Notebook: a helical minibinder against a Streptomyces serine/threonine protein kinase

A binder for this site has to settle on strands and loops rich in glycine, threonine and other polar residues, with arginines nearby and only scattered greasy surface. Glycines offer little side chain to grip, but they leave the backbone exposed. Any polar group that is buried without a partner costs energy. The problem is therefore one of fit and of matched hydrogen bonds as much as of hydrophobic contact.

The target is a serine/threonine protein kinase from Streptomyces, and the sequence shown may be only one domain of it. The structures and the outcomes below are all computed estimates of interface quality; no experiment stands behind them.

Target sequence: MGRRAAKPTRTKGPGHPGPGHPGRRLLVTGAALAGTLLLATGPAQATTANVGGQVGGSHTYYGTARTVTAEGSHIYLKADSGGIAMKAFWYKCSDRSTRGADREVGSGTRQRLGSGFKAGTVYCLGAAADVVSPNKISWRGTLDWNVFS

Starting binder, 74 residues: QDLMARLDALEARLNSRGEPYGARILYYLSRAVEENGGDEEAVRRALEEAARSMSPEEREELRRLYDEFRRLYQ

Here is the predicted structure of the unmutated complex.
């Protein structure tokens, strides 16, 4: 028989848990603005963000971490038209050597950066211009993750 | 919600201008926001804890970027 006692004193963790829970108040004041941005409020797991950065010729590793929560889901990036030709990739924030291949994204085409992610993956974005240049060029785009198409 | 929108806005600003430690600070900030949600005091405490392992230069940039992050809430 199970030798471990049931945890009869199991109470909600006082004072130390709460990462990701108390912040469900994200809808306090910005709900209308978030609604304008997105619709990721549809499927509970779909998520999107406006992103951007600068690229030159060298690979740039951006720092904002995002968590895949939908098992087997994909990551897409659509860079705005009018920028230079550029490529983008995902990488594991904790290990830059774990990354996707560079994907061309600078034409306004929605490009899949990676597919079939495990839930719990914490990823970051990277990018580079197609042409090596000492000058940095600003870009913007739409990032979708936790999606299947 | 406000914190996530602020994070997106801050990232766009940092990515357009570059900062020596910007990517690392965005990493710590985004993790703190995701783990603590809309509890700004908990986010601040998490960043103070992360700062204990930072150099003085990184701490100064963290302070500047966190102040900017807070202003975007306004």
């Amino acid at each position: 028989m199970g030798r471990r006692a049931a945890k009869p004193t199991r109470t909600k963790g006082p004072g130390h848990p709460g990462p990701g829970h108390p912040g469900r108040r994200l809808l306090v004041t910005g709900a209308a603005l978030a609604g304008t941005l997105l619709l990721a409020t549809g499927p509970a797991q779909a998520t999107t963000a406006n992103v951007g950065g600068q690229v030159g010729g060298s690979h740039t590793y951006y720092g904002t971490a995002r968590t895949v929560t939908a098992e087997g889901s994909h990551i897409y990036l659509k860079a705005d038209s009018g920028g230079i030709a550029m490529k983008a990739f995902w990488y594991k924030c904790s290990d830059r050597s774990t990354r996707g291949a560079d994907r061309e994204v600078g034409s306004g085409t929605r490009q899949r950066l990676g597919s079939g992610f495990k839930a719990g993956t914490v990823y970051c974005l990277g990018a580079a211009a197609d042409v090596v240049s000492p000058n940095k060029i600003s870009w913007r785009g739409t990032l979708d993750w936790n999606v299947f198409s | 919600q406000d914190l996530m929108a602020r994070l997106d806005a801050l990232e766009a600003r940092l990515n357009s201008r570059g900062e020596p430690y910007g990517a690392r600070i965005l990493y710590y900030l985004s993790r703190a926001v995701e783990e603590n949600g809309g509890d700004e005091e908990a986010v601040r405490r998490a960043l103070e804890e992360a700062a204990r392992s930072m150099s003085p230069e990184e701490r100064e940039e963290l302070r500047r970027l966190y102040d900017e992050f807070r202003r975007l809430y306004q």

In the starting model, helices 1 and 2 of the binder made the contacts. From helix 1, Glu11 met the target's Thr64 and Arg66, while Asn15 and Ser16 lay along the target's Gly52 to Gln54. From helix 2, Leu26 and Tyr27 sat near the target's Gly63, and Ser30, Arg31 and Glu34 reached toward its Thr64, Ala65 and Thr67.

Step 1. The substitution was D2S, in the loop ahead of helix 1. Asp2 had no steady contact with the target. Put simply, D2S was predicted to make this binder stick to the target less tightly, by a plain margin, and Asp2 was kept. The model gave no dependable placement for Ser2. Since the old residue touched nothing, the contacts do not explain the loss.

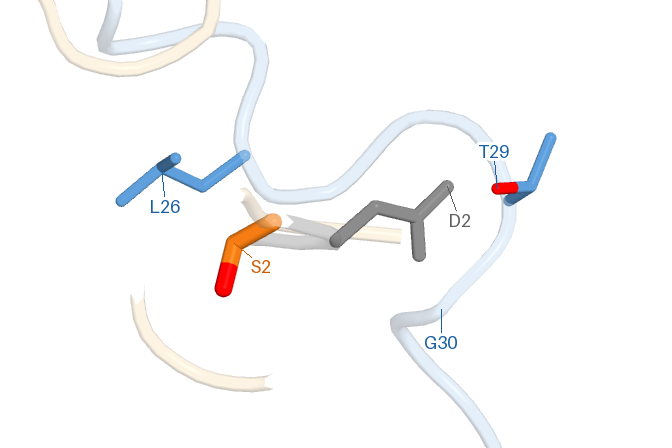
Close-up of D2S laid onto the earlier pose, with the old side chain in gray, the new one in orange and the target's Leu26, Thr29 and Gly30 in blue. Dashes in these pictures mark polar contacts in a single prediction; the description keeps to bonds found in a majority of the models.

Step 2. Two helix 2 substitutions came together, L26E + E34V. Leu26 had packed against the target's Gly63, and the side chain of Glu34 had hydrogen-bonded to the target's Thr67. Upon L26E + E34V, the complex with the target was predicted to form less readily, and both were dropped. No reliable new contacts could be read. Valine cannot replace a hydrogen bond from glutamate, which may have contributed, but the pair cannot be separated.

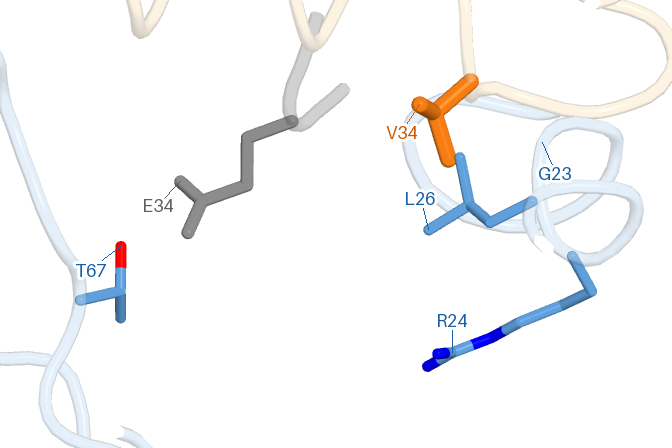
Close-up of E34V laid onto the earlier pose, with the target's Gly23, Arg24, Leu26 and Thr67.

Step 3. Next came Q1I + N15L. Gln1, in the leading loop, had no steady contact. Asn15, on helix 1, did a good deal: its side chain hydrogen-bonded to the backbone of the target's Gly52, its backbone paired with that of Gln54, and it packed on Gly52, Gly53 and Tyr62. Q1I + N15L vs. the best design so far: predicted weaker, so the starting sequence still stood. The new interface was not resolved with confidence. A likely factor is that leucine has no polar group to offer the Gly52 backbone.

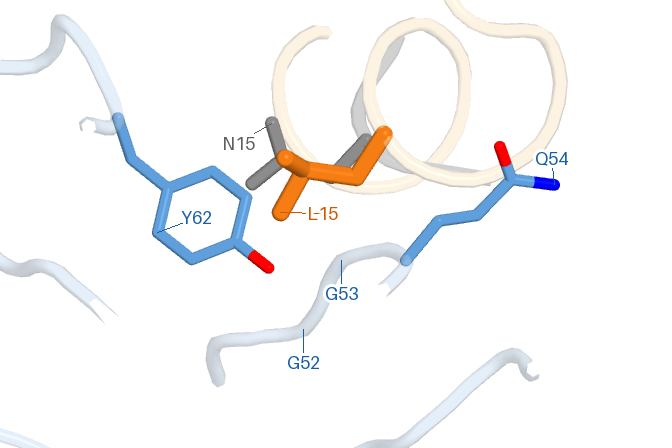
Close-up of N15L laid onto the earlier pose, with the target's Gly52, Gly53, Gln54 and Tyr62.

Step 4. The substitutions were A23H + G38T. Ala23, on helix 2, only grazed the target's Tyr61, Tyr62 and Gly63; Gly38, in the loop after that helix, had no steady contact. Put simply, A23H + G38T was expected to make this binder stick to the target less tightly, and neither was kept. The model left the new side chains without a trustworthy position. Histidine is much bulkier than alanine and may have crowded the spot, though G38T could also have played a part.

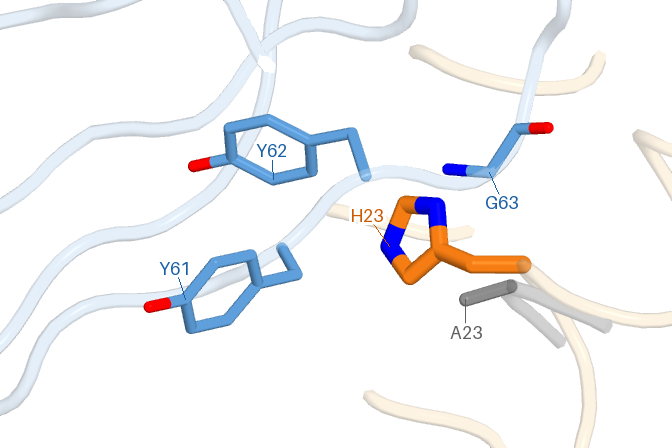
Close-up of A23H laid onto the earlier pose, with the target's Tyr61, Tyr62 and Gly63.

Step 5. A single substitution, D8E, lengthened an acidic side chain on helix 1. Asp8 had made only slight contact with the target's Ala49, Asn50 and Arg66. Upon D8E, the complex with the target was predicted to form far more readily, and Glu8 was carried forward. Glu8 now packed on Ala49 and Asn50, and its side chain hydrogen-bonded to the backbone of Asn50. The binder shifted: Glu34 gained packing on the target's Thr67, while Asn15 lost its packing on Gly52 and Gly53. The longer side chain probably gave the acid the reach it had lacked.

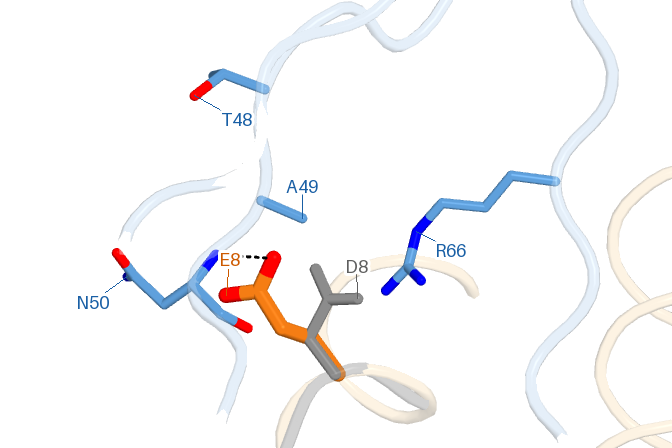
Close-up of D8E, with the target's Thr48, Ala49, Asn50 and Arg66.

Step 6. N15R + L26Y followed, on the design carrying Glu8. The side chain of Asn15 still hydrogen-bonded to the backbone of the target's Gly52 and packed on Tyr62; Leu26 still packed on Gly63. N15R + L26Y vs. the best design so far: predicted far weaker, and both were discarded. No new contacts could be assigned. Both replacements are larger than the originals, so crowding is a reasonable guess, but the two effects cannot be told apart.

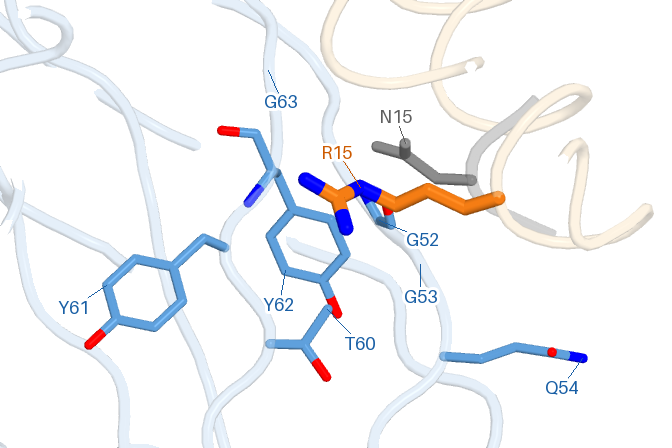
Close-up of N15R laid onto the earlier pose, with the target's Gly52, Gly53, Gln54, Thr60, Tyr61, Tyr62 and Gly63.

Step 7. The pair was E11D + E34L. Glu11, on helix 1, hydrogen-bonded to and packed on the target's Thr64 and formed a salt bridge with Arg66. Glu34, on helix 2, packed on Thr67 and hydrogen-bonded to both its side chain and its backbone. Put simply, E11D + E34L was predicted to make this binder stick to the target much less tightly, and both glutamates stayed. The modelled interface was too uncertain to read. Leucine cannot make the hydrogen bonds of Glu34, a probable part of the loss, while the share due to E11D is unknown.

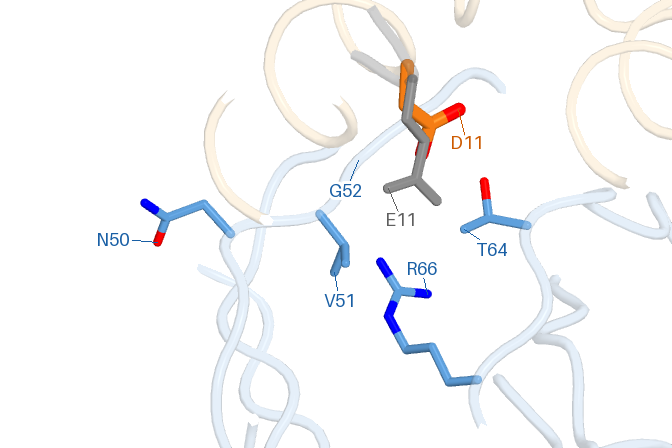
Close-up of E11D laid onto the earlier pose, with the target's Asn50, Val51, Gly52, Thr64 and Arg66.

Step 8. Two helix 1 substitutions arrived together, A12M + S16P. Ala12 had no steady contact; the backbone of Ser16 hydrogen-bonded to the target's Gln54. Upon A12M + S16P, the complex with the target was predicted to form more readily, and both were carried forward. Met12 packed on Val51 and Gly52. Pro16 packed on Gly53 and Gln54, with backbone hydrogen bonds to Gln54 and Tyr62. As the binder shifted, Glu11 exchanged its Arg66 salt bridge and Thr64 packing for contact with Tyr62 and hydrogen bonds to the backbone of Gly63 and Thr64, and Asn15 lost its hydrogen bond to Gly52. Added nonpolar surface from methionine may have helped, but the pair was not separated.

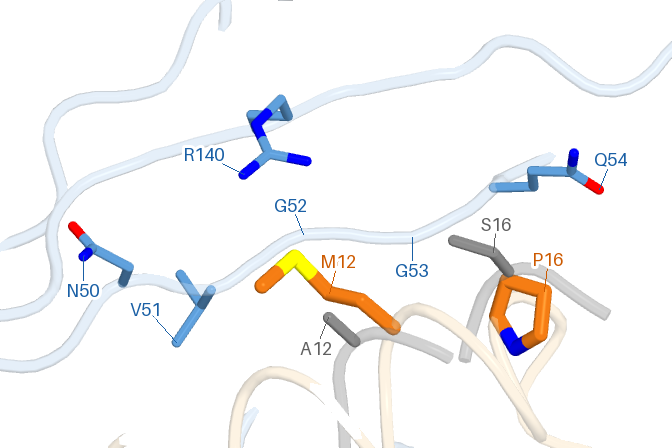
Close-up of S16P and A12M, with the old binder laid onto the new pose and the target's Asn50, Val51, Gly52, Gly53, Gln54 and Arg140.

Step 9. E8H + N15F changed helix 1 again. Glu8 packed on the target's Ala49, and Asn15 now made only light contact with Tyr62. E8H + N15F vs. the best design so far: predicted far weaker, so neither was kept. His8 packed on Val51 and Gly52 and hydrogen-bonded to the Gly52 backbone, but Phe15 found no steady partner. Glu34 gained contact with Arg66, while Met12 lost Val51, and Pro16 lost Gly53 and its hydrogen bond to Tyr62. The bulk of phenylalanine may have disturbed the fit, though E8H changed too.

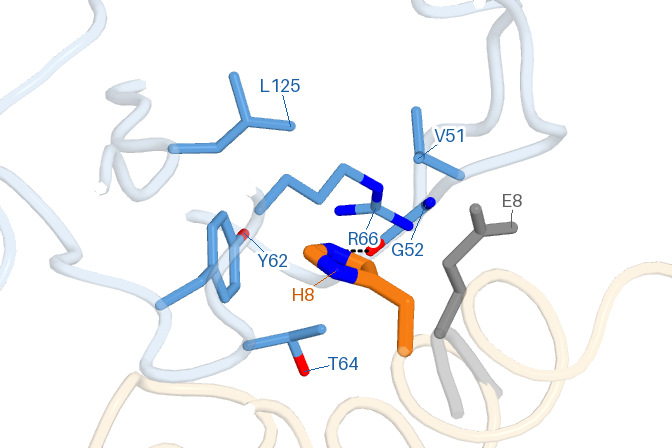
Close-up of E8H, with the old binder laid onto the new pose and the target's Val51, Gly52, Tyr62, Thr64, Arg66 and Leu125.

Step 10. The substitutions were E11G + S30N. Glu11 packed on the target's Tyr62 and hydrogen-bonded to Thr64 and to the backbone of Gly63 and Thr64. Ser30, on helix 2, packed on Thr64, and its side chain hydrogen-bonded to the backbone of Ala65. Put simply, E11G + S30N was computed to make this binder stick to the target much less tightly, and both were rejected. The replacements had no dependable placement. Glycine has no side chain with which to make the contacts of Glu11, a likely contributor, with S30N unresolved.

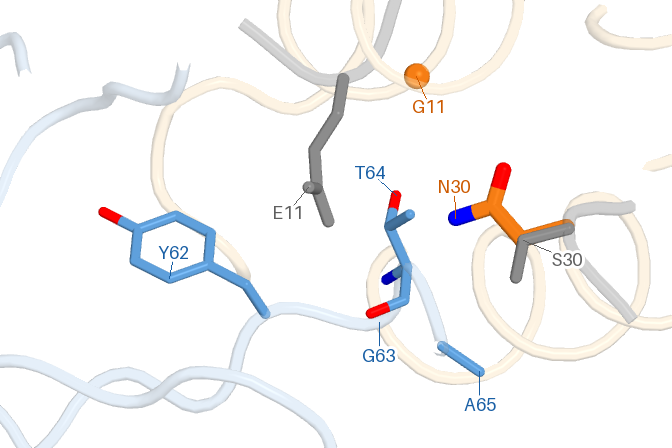
Close-up of S30N and E11G laid onto the earlier pose, with the target's Tyr62, Gly63, Thr64 and Ala65.

Step 11. S30N appeared again, this time as E8N + S30N. Glu8 packed on the target's Ala49, and Ser30 kept its packing on Thr64 and its hydrogen bond to the Ala65 backbone. Upon E8N + S30N, the complex with the target was predicted to form far less readily, and Glu8 and Ser30 remained. The model proposed no interface worth interpreting. Asparagine is shorter than glutamate and uncharged, which may have weakened position 8, but S30N could equally have mattered.

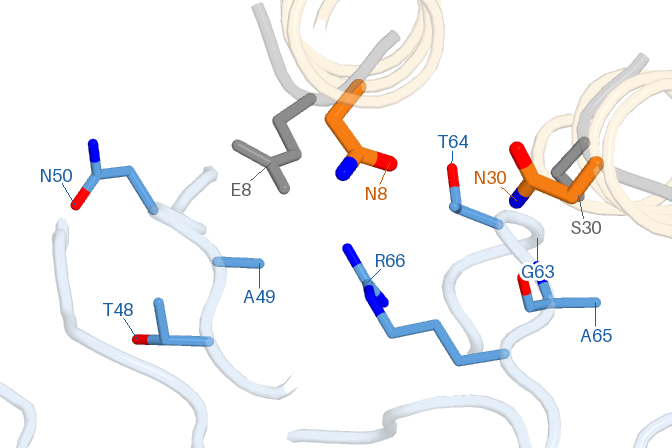
Close-up of E8N and S30N laid onto the earlier pose, with the target's Thr48, Ala49, Asn50, Gly63, Thr64, Ala65 and Arg66.

Step 12. The pair M12L + R24A touched both contacting helices. Met12 packed on the target's Val51 and Gly52; Arg24, on helix 2, had no steady contact. M12L + R24A vs. the best design so far: predicted weaker, and both were set aside. The binder shifted, with Leu12 on Gly52 and Arg140 rather than Val51, and Ala24 still without a partner. Leucine's different shape may have suited the spot less well, but the contribution of R24A is not known.

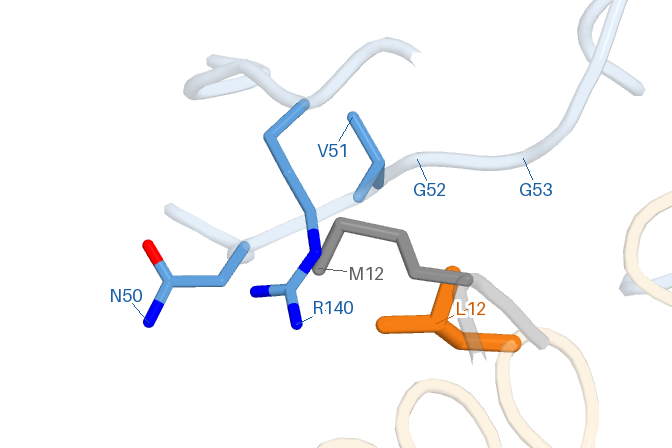
Close-up of M12L, with the target's Asn50, Val51, Gly52, Gly53 and Arg140.

Step 13. A23E stood alone. Ala23 made only passing contact with the target's Tyr61, Tyr62 and Gly63. Put simply, A23E was predicted to make this binder stick to the target less tightly, and Ala23 was retained. Glu23 did pack on Gly63, but the binder moved: Pro16 lost its backbone hydrogen bonds to Gln54 and Tyr62, and Arg17 lost one to Gln54. The larger side chain probably gained its own contact at the expense of the fit along helix 1.

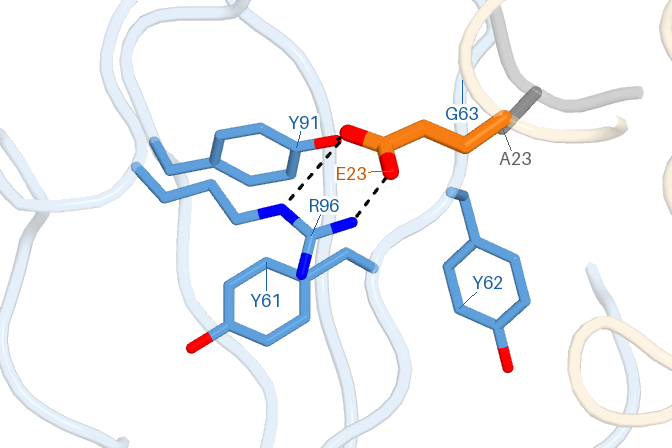
Close-up of A23E, with the target's Tyr61, Tyr62, Gly63, Tyr91 and Arg96.

Step 14. R24L was also a lone substitution. Arg24 had no steady contact with the target. Upon R24L, the complex with the target was predicted to form about as readily, and the best design so far kept its arginine. Leu24 had no steady contact either, which fits a position where the side chain is largely idle.

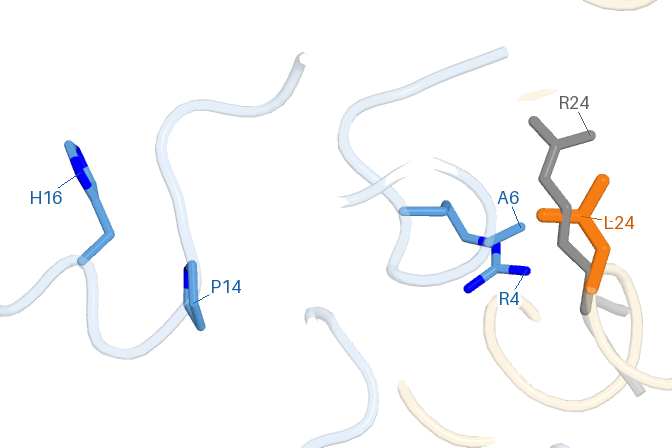
Close-up of R24L, with the target's Arg4, Ala6, Pro14 and His16.

Step 15. R24Y + E34N came next. Arg24 was still without a steady partner, while Glu34 hydrogen-bonded to the side chain and backbone of the target's Thr67. R24Y + E34N vs. the best design so far: predicted far weaker, so neither went forward. Tyr24 packed on the target's Gly13 and His16, and the side chain of Asn34 hydrogen-bonded to the Ala65 backbone instead of Thr67. Arg31 lost its own hydrogen bond to Thr67. Asparagine, being shorter, probably could not hold the Thr67 contact, though R24Y may have contributed.

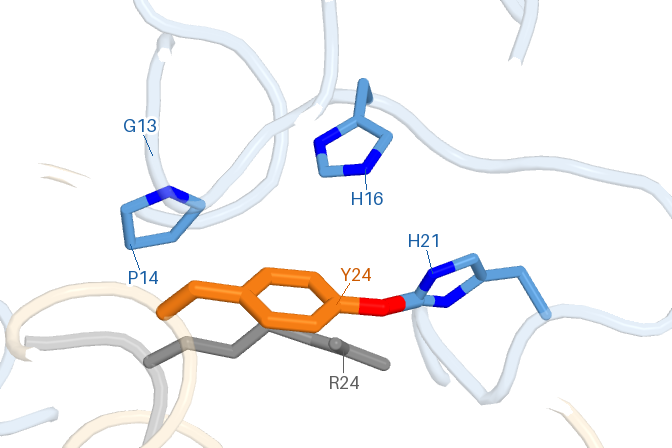
Close-up of R24Y, with the target's Gly13, Pro14, His16 and His21.

Step 16. The substitutions were E11D + R24K. Glu11 packed on the target's Tyr62 and hydrogen-bonded to Thr64 and to the backbone of Gly63 and Thr64; Arg24 had no steady contact. Put simply, E11D + R24K was predicted to make this binder stick to the target less tightly, and both were dropped. Asp11 kept a hydrogen bond to Thr64 and gained a salt bridge with Arg66, but lost the rest. Lys24 touched nothing steadily. Met12 exchanged Gly52 for Arg140, Asn15 gained Gly53, and Pro16 lost Gly53 and its backbone pairing with Gln54. Aspartate keeps the charge but is shorter, which may explain the shift.

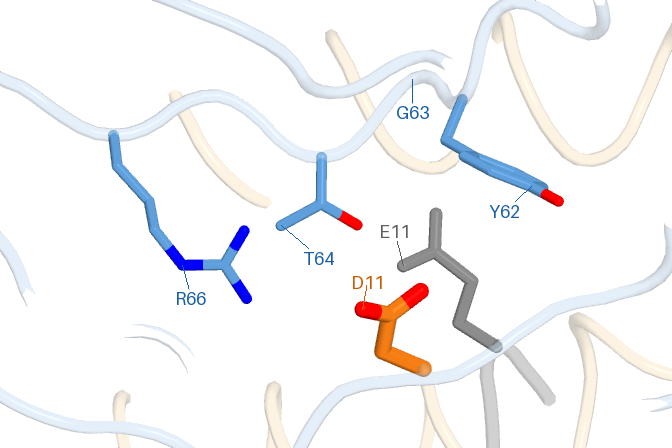
Close-up of E11D, with the target's Tyr62, Gly63, Thr64 and Arg66.

Step 17. E11L tested the same position by itself. Glu11 still had its packing on the target's Tyr62 and its hydrogen bonds around Gly63 and Thr64. Upon E11L, the complex with the target was predicted to form far less readily, and Glu11 stayed. No confident contacts replaced the old ones. With no second substitution to share the blame, the loss belongs to this change; leucine has neither the charge nor the hydrogen-bonding ability of glutamate.

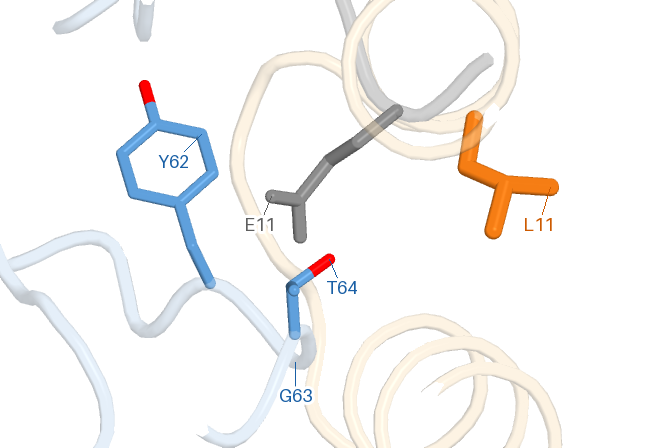
Close-up of E11L laid onto the earlier pose, with the target's Tyr62, Gly63 and Thr64.

Step 18. P16K + L72M paired helix 1 with helix 4. Pro16 packed on the target's Gly53 and Gln54, with backbone hydrogen bonds to Gln54 and Tyr62; Leu72 had no steady contact. P16K + L72M vs. the best design so far: predicted stronger, and both were carried forward. Lys16 kept packing on Gly53 and a backbone hydrogen bond to Gln54, while Met72 remained without a steady contact. Glu11 regained its Thr64 packing and Arg66 salt bridge but gave up Tyr62 and the backbone of Gly63 and Thr64, and Asn15 recovered its hydrogen bond to the Gly52 backbone. Contacts were traded as well as gained, so they do not settle which change helped.

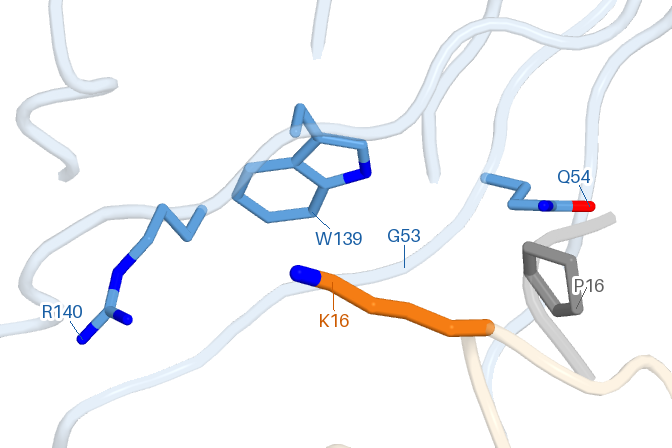
Close-up of P16K, with the target's Gly53, Gln54, Trp139 and Arg140.

The design from step 18 was the best overall, predicted to be far better than the start. It carries D8E, A12M, L72M and, at position 16, lysine in place of the original serine.

Final binder: QDLMARLEALEMRLNKRGEPYGARILYYLSRAVEENGGDEEAVRRALEEAARSMSPEEREELRRLYDEFRRMYQ

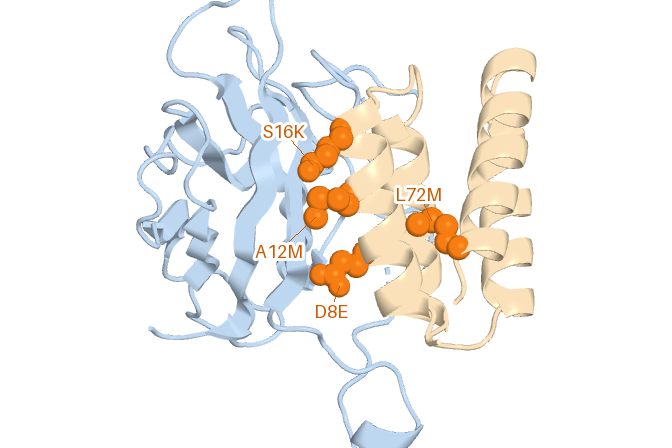
The whole final complex, with the target in pale blue, the binder in pale orange and the side chains that differ from the start as orange spheres.

What this target wants, as far as the predictions go, is a well-fitted pair of helices with acidic and polar side chains at set places. On helix 1, position 8 favors glutamate, long enough to reach the target's Ala49 and Asn50; aspartate was clearly poorer, and histidine and asparagine fared badly in pairs. Position 11 also favors glutamate, near Thr64 and Arg66. Leucine there failed alone, and aspartate and glycine failed in company. Methionine at position 12 offers nonpolar contact near Val51 and Gly52, though it was never isolated. Asparagine at position 15 suits the Gly52 backbone, and every pair that replaced it lost ground. Position 16 tolerated proline and then lysine in improving pairs, so its own preference remains open.

On helix 2, the predictions favor a small residue at position 23, since glutamate alone and histidine in a pair both did worse. Leucine at 26, serine at 30 and glutamate at 34 are best left in place, with the caution that each was changed only alongside something else. Tyr27 and Arg31 also carry contacts, but were never varied. Position 24 looks permissive, at least to leucine. The things to avoid are added bulk where the helices sit close, and the loss of a side chain that answers the target's polar groups. A new contact is no guarantee of a better design if the shift that creates it breaks others.